Interviewer: The target is the ferrous iron transporter FeoA-like domain-containing protein from Cyanophyceae.

Target sequence: MNKIVRTYLRELPVGAIGYIVGYDKIFKGYQGKLLAMGLTPGTQFIVIRQASKYWPIILEVRGNLIKLTQPEADALCIEEED

Starting nanobody, numbered sequentially: EVQLVESGGGLVQPGRSLTLSCAASGFTVSDYTTGWYRQAPGKQRELVAAIFDGEPVYADSVKGRFTISRDNAKNSIYLQMNSLRPEDTALYYCARGDEAGRTIRWPYWGQGTQVTVSS

Computed backbone of the complex, before any changes:
């Protein structure tokens, strides 16, 4: 059976490495904010803290830490690095 | 001005423990994100542990073995390193983060303290 799979940032384990590939249009208004934060397509990230108990999620991007709220994180379309 | 001075590094056998200390001056450690990075020869500097909004975070490779803490009375940050492995060999840096919006940048670093784990 076919299933549609979309990987959400909040589903990645701590330590996972991934890349931003785009933005989800359902989350209108977040693309500009995410671009201004430097979260552009092709950007690599490392998951530092996940949301199971704590928001915001924390990513490492180019040596800096970036804090994301749930709608900001869910607006990112990502691919996990193998 | 802002200064961070690391100490406590050394040569130890695998499986042993070390405590690193970072004496801070020019700021109050409880007011900022602080943390430890390490850099092994030929590798990029990597996060080891940080205190974010009073809560510790750890790199996956050290979780369960290392503990970050701070002593506000001494204005100092500590890294307790247990069950040391040769892969933990690195120059360890204390750092202060500056929060700008959602980004924590690291403009302030100590000079580092060497930890060498060798059988």
């Amino acid at each position: 059976m076919n299933k549609i799979v979309r990987t959400y940032l909040r589903e990645l384990p701590v330590g996972a490495i991934g890349y931003i590939v785009g933005y989800d249009k359902i989350f209108k208004g977040y693309q500009g904010k995410l671009l201004a934060m430097g979260l552009t397509p092709g950007t690599q990230f490392i998951v530092i803290r996940q949301a199971s108990k704590y928001w915001p999620i924390i990513l490492e991007v180019r040596g800096n830490l970036i804090k994301l709220t749930q709608p900001e994180a869910d607006a990112l379309c990502i691919e996990e690095e193998d | 001005e802002v200064q961070l001075v690391e100490s406590g590094g050394g040569l130890v056998q695998p499986g042993r423990s070390l405590t690193l200390s970072c004496a801070a001056s020019g700021f109050t450690v409880s007011d900022y994100t602080t943390g430890w990075y390490r850099q092994a020869p030929g590798k990029q500097r990597e996060l080891v542990a940080a205190i974010f909004d009073g809560e510790p975070v750890y790199a996956d490779s050290v979780k369960g073995r290392f503990t970050i803490s701070r002593d506000n009375a001494k204005n100092s940050i500590y890294l307790q390193m247990n069950s040391l492995r040769p892969e933990d060999t690195a120059l360890y840096y204390c750092a202060r983060g500056d929060e700008a919006g959602r980004t924590i940048r690291w403009p302030y670093w100590g000079q580092g303290t060497q930890v060498t784990v060798s059988s």

Designer: All structures and binding outcomes here are computed predictions, not measurements.

Interviewer: Does changing the binder's Phe52 to Asp and Trp106 to Asn sacrifice binding strength?

Designer: Yes, predicted strength falls sharply. Phe52 in CDR2 rests against the target's Arg49, Ile58 and Lys67, and Trp106 in CDR3 against its Leu65. With both rings replaced by small polar groups, no reliable pose emerges, perhaps because too much packing is lost.

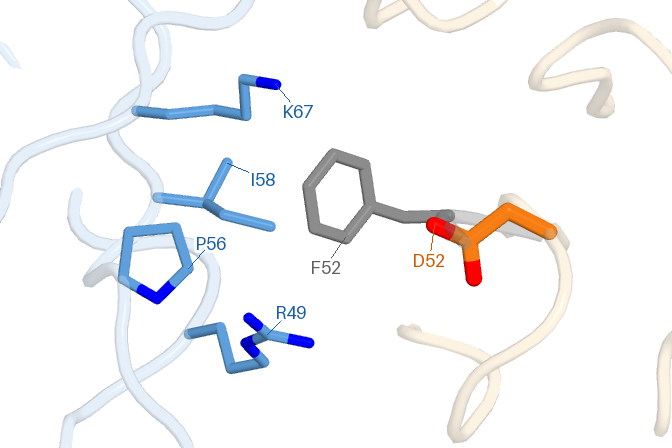
Phe52 to Asp overlaid on the parent pose, with the old side chain gray, the new one orange, and target Arg49, Ile58 and Lys67 blue. Each close-up shows one of several predicted models, with close polar atoms joined by dashes; the text follows the consensus of the predictions, so the two can differ.

Interviewer: Is the variant with Phe52 to Asp and Arg102 to Val a poorer binder than the parent sequence?

Designer: Yes, it is predicted to be far poorer. In CDR3, Arg102 touches target Met37, pairs backbones with Lys67 and forms a salt bridge with Glu72, though it lies near the like-charged Lys33. Valine cannot keep that bridge, but the pose is uncertain and either substitution could be responsible.

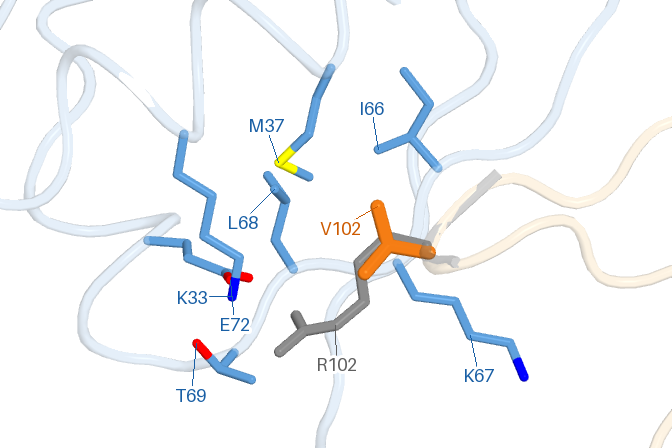
Arg102 to Val, with target Lys33, Met37, Lys67 and Glu72.

Interviewer: Where does Glu55 to Leu with Arg102 to Asp land relative to the parent sequence?

Designer: Below it, in the prediction. Glu55 in CDR2 lies against target Tyr54, and the variant cannot be placed reliably. Aspartate at 102 might repel target Glu72, though its effect is not separable from the leucine's.

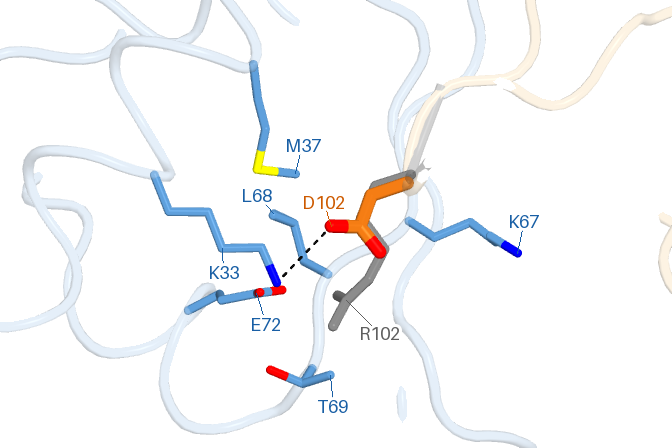
Arg102 to Asp, with target Lys33, Lys67 and Glu72.

Interviewer: How do Phe52 to Glu and Val57 to Gln alter the interaction?

Designer: The modelled interaction is enhanced, and this becomes the parent sequence. Glu52 keeps the ring's contacts with target Ile58 and Lys67 and adds a salt bridge to that lysine, plausibly suiting this basic patch. Gln57 stays against target Arg49 while trading Ile48 for Ile58.

Elsewhere, the binder's Tyr37 and Trp106 gain hydrogen bonds to the target backbone at Gly63, as does Arg102 at Lys67. Arg102 loses its packing with target Met37, and Thr103 with target Asn64. Neither substitution can take sole credit.

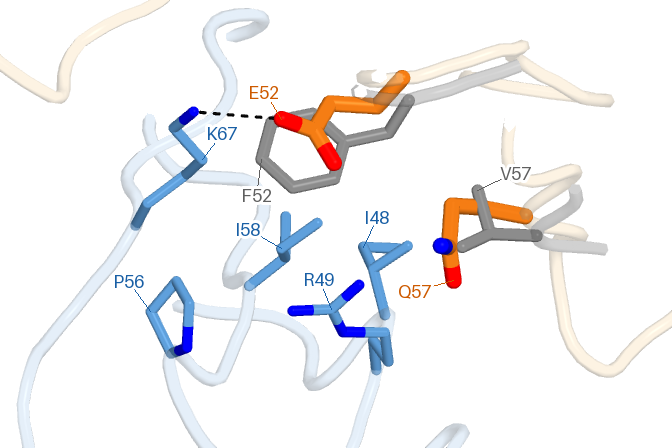
Phe52 to Glu and Val57 to Gln, with target Ile48, Arg49, Ile58 and Lys67.

Interviewer: By your best estimate, does Arg102 to Glu with Arg105 to His strengthen, weaken or preserve binding?

Designer: It weakens binding greatly, by this estimate. The parent's Arg102 bridges to target Glu72, and its Arg105 leans on target Asn64. Reversing one charge and shortening the other side chain may disturb both contacts, but there is no dependable pose to confirm it.

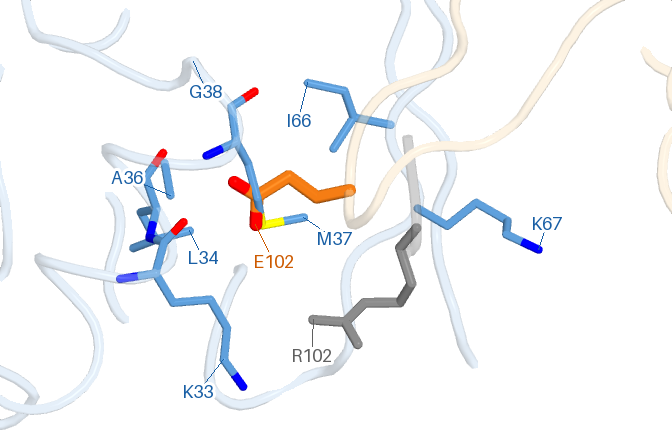
Arg102 to Glu overlaid on the parent pose, with target Lys33, Met37 and Lys67.

Interviewer: Does Thr103 to Asp alone sacrifice strength?

Designer: Yes, the predicted loss is large, and the binder finds no convincing placement. Thr103 only grazes the target's Met37, Asn64, Leu65 and Ile66. That patch is mostly nonpolar, so a carboxylate would probably give up water without finding a compensating partner.

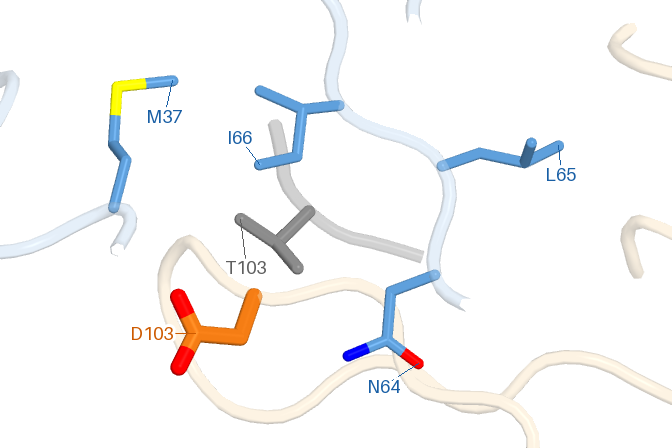
Thr103 to Asp overlaid on the parent pose, with target Met37, Asn64, Leu65 and Ile66.

Interviewer: Do Gln57 to Tyr and Trp106 to Tyr make a poorer binder?

Designer: Yes, a much poorer one is predicted, with an unresolved pose. Gln57 fits against target Arg49 and Ile58, while Trp106 covers target Leu65 and hydrogen-bonds to the Gly63 backbone. Tyrosine may crowd the first site or fail to reproduce the indole's geometry at the second.

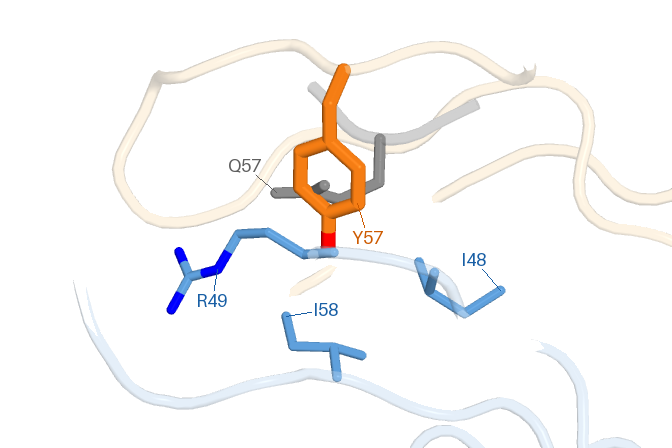
Gln57 to Tyr, with target Ile48, Arg49 and Ile58.

Interviewer: Where does Glu99 to Asp land?

Designer: Below the parent sequence, as computed. Either acid at this CDR3 position forms a salt bridge with target Lys67. The binder's Arg102 regains target Met37 but loses its side-chain hydrogen bond to the Lys67 backbone. The shorter acid may make the loop adjust to keep the bridge.

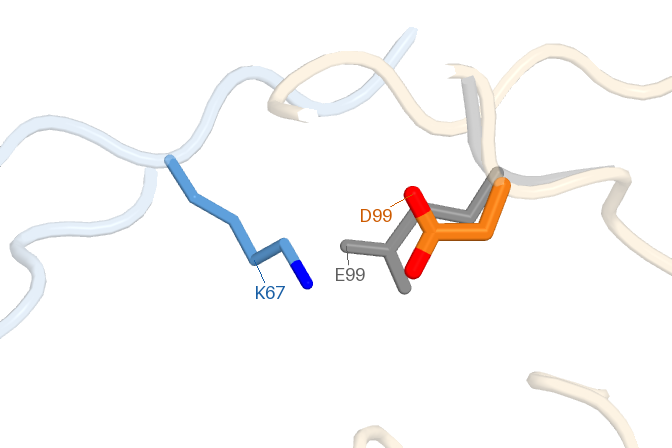
Glu99 to Asp, with target Lys67.

Interviewer: How do Arg102 to Tyr and Arg105 to Asn alter the interaction?

Designer: The predicted interaction is greatly diminished. Tyrosine cannot replace the salt bridge to target Glu72, and asparagine offers less chain to lay against target Asn64. Without a trustworthy pose, both explanations remain tentative.

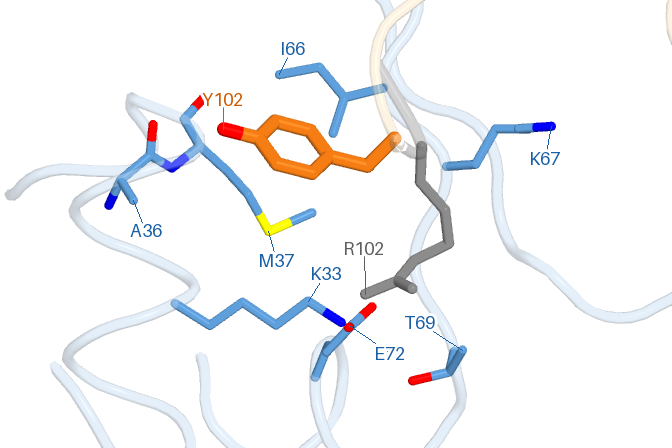
Arg102 to Tyr, with target Lys33, Met37, Lys67 and Glu72.

Interviewer: What is your estimate for Gln57 to Trp with Arg105 to His?

Designer: Much weaker binding is expected, with no clear pose. Tryptophan may be too bulky where glutamine meets target Arg49 and Ile58, or histidine may not reach target Asn64 as arginine does.

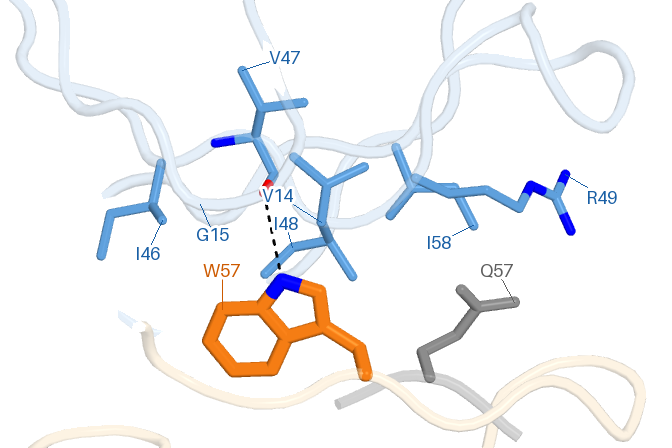
Gln57 to Trp, with target Ile48, Arg49 and Ile58.

Interviewer: Do Gln57 to Ile and Trp106 to Leu sacrifice strength?

Designer: Yes, a great deal in the prediction. Leucine is hydrophobic but cannot donate tryptophan's hydrogen bond to target Gly63. Isoleucine also changes the surface offered to target Arg49 and Ile58, and the pose is too uncertain to show which matters.

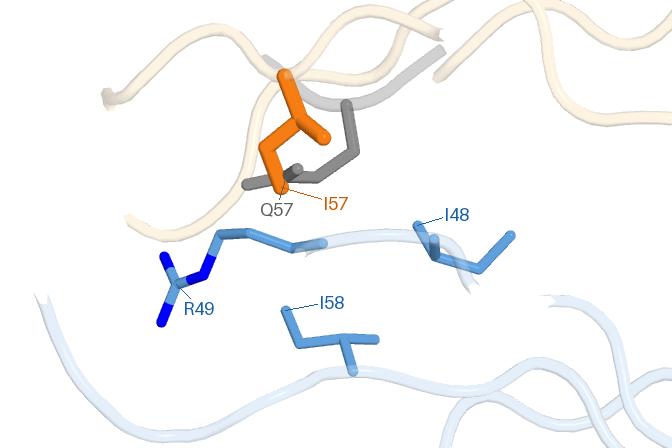
Gln57 to Ile, with target Ile48, Arg49 and Ile58.

Interviewer: Is the Thr103 to Val variant a poorer binder?

Designer: No, it is predicted to be far better, and it becomes the parent sequence. Where threonine merely brushes the surface, valine settles against target Met37 and Ile66. The two are nearly the same shape, with a methyl replacing a hydroxyl, so this lone substitution suggests that the patch rewards nonpolar contact.

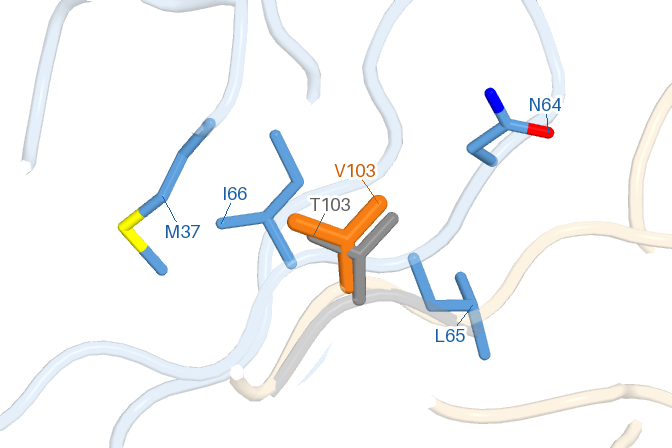
Thr103 to Val, with target Met37 and Ile66.

Interviewer: Where does Gln57 to Val with Arg102 to Gly land?

Designer: Above the parent sequence in predicted binding, so both are carried forward. Val57 again meets target Ile48 and Arg49, and the binder's Glu52 gains a salt bridge to Arg49. Gly102 keeps the backbone hydrogen bond with target Lys67, shedding both the bridge to Glu72 and the like charge near Lys33. Arginine is evidently dispensable here, though either substitution could drive the gain.

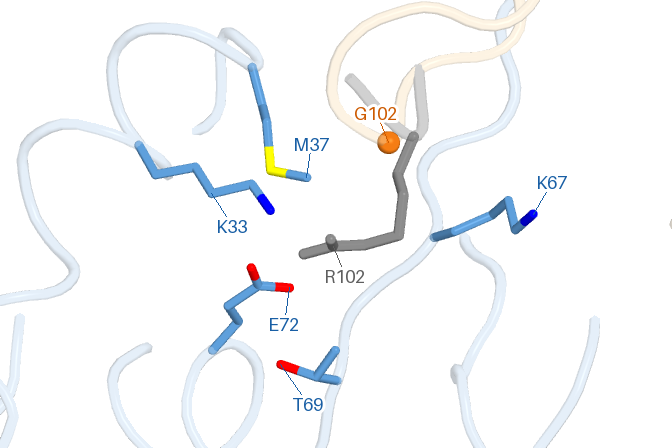
Arg102 to Gly, with target Lys33, Lys67 and Glu72.

Interviewer: How do Val103 to Ala and Arg105 to Asn alter the interaction?

Designer: The computed interaction drops steeply. Alanine hardly reaches target Met37 and Ile66, while Asn105 keeps contact with target Asn64 and adds a hydrogen bond to it. Losing valine's packing seems the likelier cause, although this trial does not isolate it.

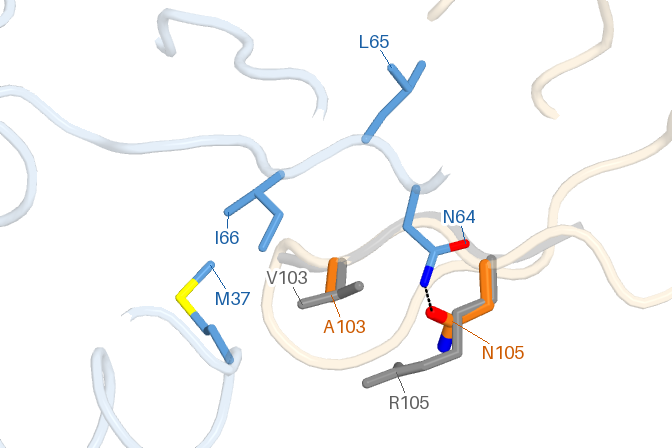
Val103 to Ala and Arg105 to Asn, with target Met37, Asn64 and Ile66.

Interviewer: Would you expect Val103 to Ile with Ile104 to Phe to strengthen, weaken or preserve binding?

Designer: I expect it to weaken greatly. In the parent, Val103 meets target Met37 and Ile66, and Ile104 pairs backbones with target Leu65. The variant sits differently: Ile103 touches target Gly22 and Cys77, while Phe104 pairs backbones with target Tyr23 and also touches Gln31 and Pro41. The larger side chains may not fit the original site.

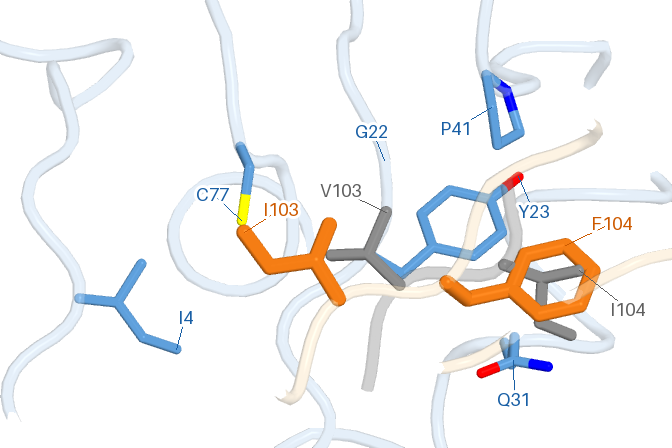
Val103 to Ile and Ile104 to Phe, with the parent overlaid on the variant's pose, beside target Gly22, Tyr23, Gln31, Pro41 and Cys77.

Interviewer: Do Val103 to Pro and Arg105 to Glu sacrifice strength?

Designer: Yes, predicted strength falls heavily, and no credible pose remains. The original residues contact target Met37, Ile66 and Asn64. Proline could distort the stretch of CDR3 that pairs with the target backbone, and the charge reversal may add to the cost.

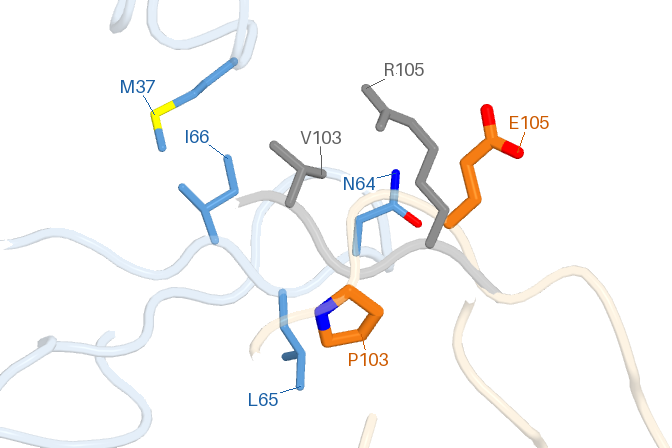
Val103 to Pro and Arg105 to Glu overlaid on the parent pose, with target Met37, Asn64 and Ile66.

Interviewer: Do Glu99 to Tyr and Val103 to Ile make a poorer binder?

Designer: Yes, poorer as modelled. Tyr99 still touches target Lys67 but gives up the salt bridge. Ile103 keeps target Met37 but loses Ile66, despite being larger than valine. Either loss could contribute.

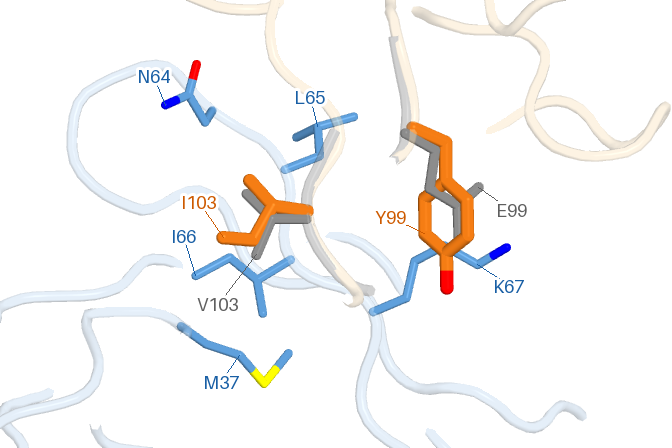
Glu99 to Tyr and Val103 to Ile, with target Met37, Ile66 and Lys67.

Interviewer: Where does Gly102 to Leu with Ile104 to Lys land?

Designer: Far below the parent sequence, by prediction, with no settled pose. Gly102 and Ile104 bond to the target backbone at Lys67 and Leu65, respectively. Leucine adds bulk and restricts the loop, while lysine would bring positive charge to where isoleucine rests on target Leu65 and Lys67. Either might upset the pairing.

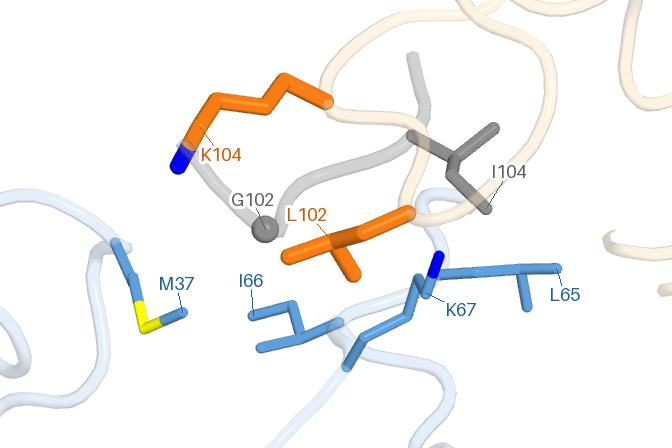
Gly102 to Leu and Ile104 to Lys overlaid on the parent pose, with target Met37, Leu65 and Lys67.

Interviewer: Which design ranks best overall?

Designer: The one carrying Phe52 to Glu, Arg102 to Gly and Thr103 to Val, with position 57 back at its starting valine. Its predicted binding is far better than the start's, and its interface is confidently modelled.

Its sequence is: EVQLVESGGGLVQPGRSLTLSCAASGFTVSDYTTGWYRQAPGKQRELVAAIEDGEPVYADSVKGRFTISRDNAKNSIYLQMNSLRPEDTALYYCARGDEAGGVIRWPYWGQGTQVTVSS

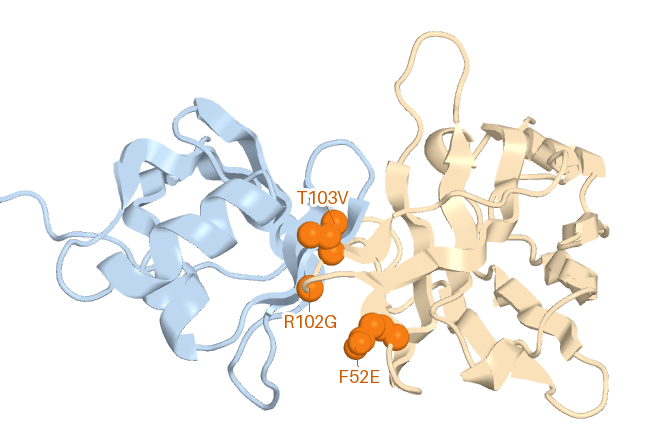
The whole final complex, with the target pale blue, the binder pale orange and side chains that differ from the start as orange spheres.

Interviewer: What does this target want from a binder?

Designer: The predictions favor a CDR3 that pairs with the target's strand, using the backbones of Gly102 and Ile104 against target Lys67 and Leu65. The clearest side-chain preference is a compact hydrophobic residue at 103, with valine meeting target Met37 and Ile66.

They also favor acids facing the target's basic residues: Glu52 for Arg49 and Lys67, and Glu99, in preference to the shorter aspartate, for Lys67. Around these, Leu47 and Val57 cover target Ile48, Asp60 meets target Val14 and Gly15, and Arg105 lies along target Asn64. Ile104 and Trp106 give target Leu65 nonpolar partners, while Trp106 and Tyr37 hydrogen-bond to the target backbone at Gly63.

The predictions strongly disfavor aspartate at 103. With less certainty, because these substitutions come in pairs, they also argue against aromatic rings at 57, smaller or larger residues than valine at 103, and replacing Ile104, Arg105 or Trp106.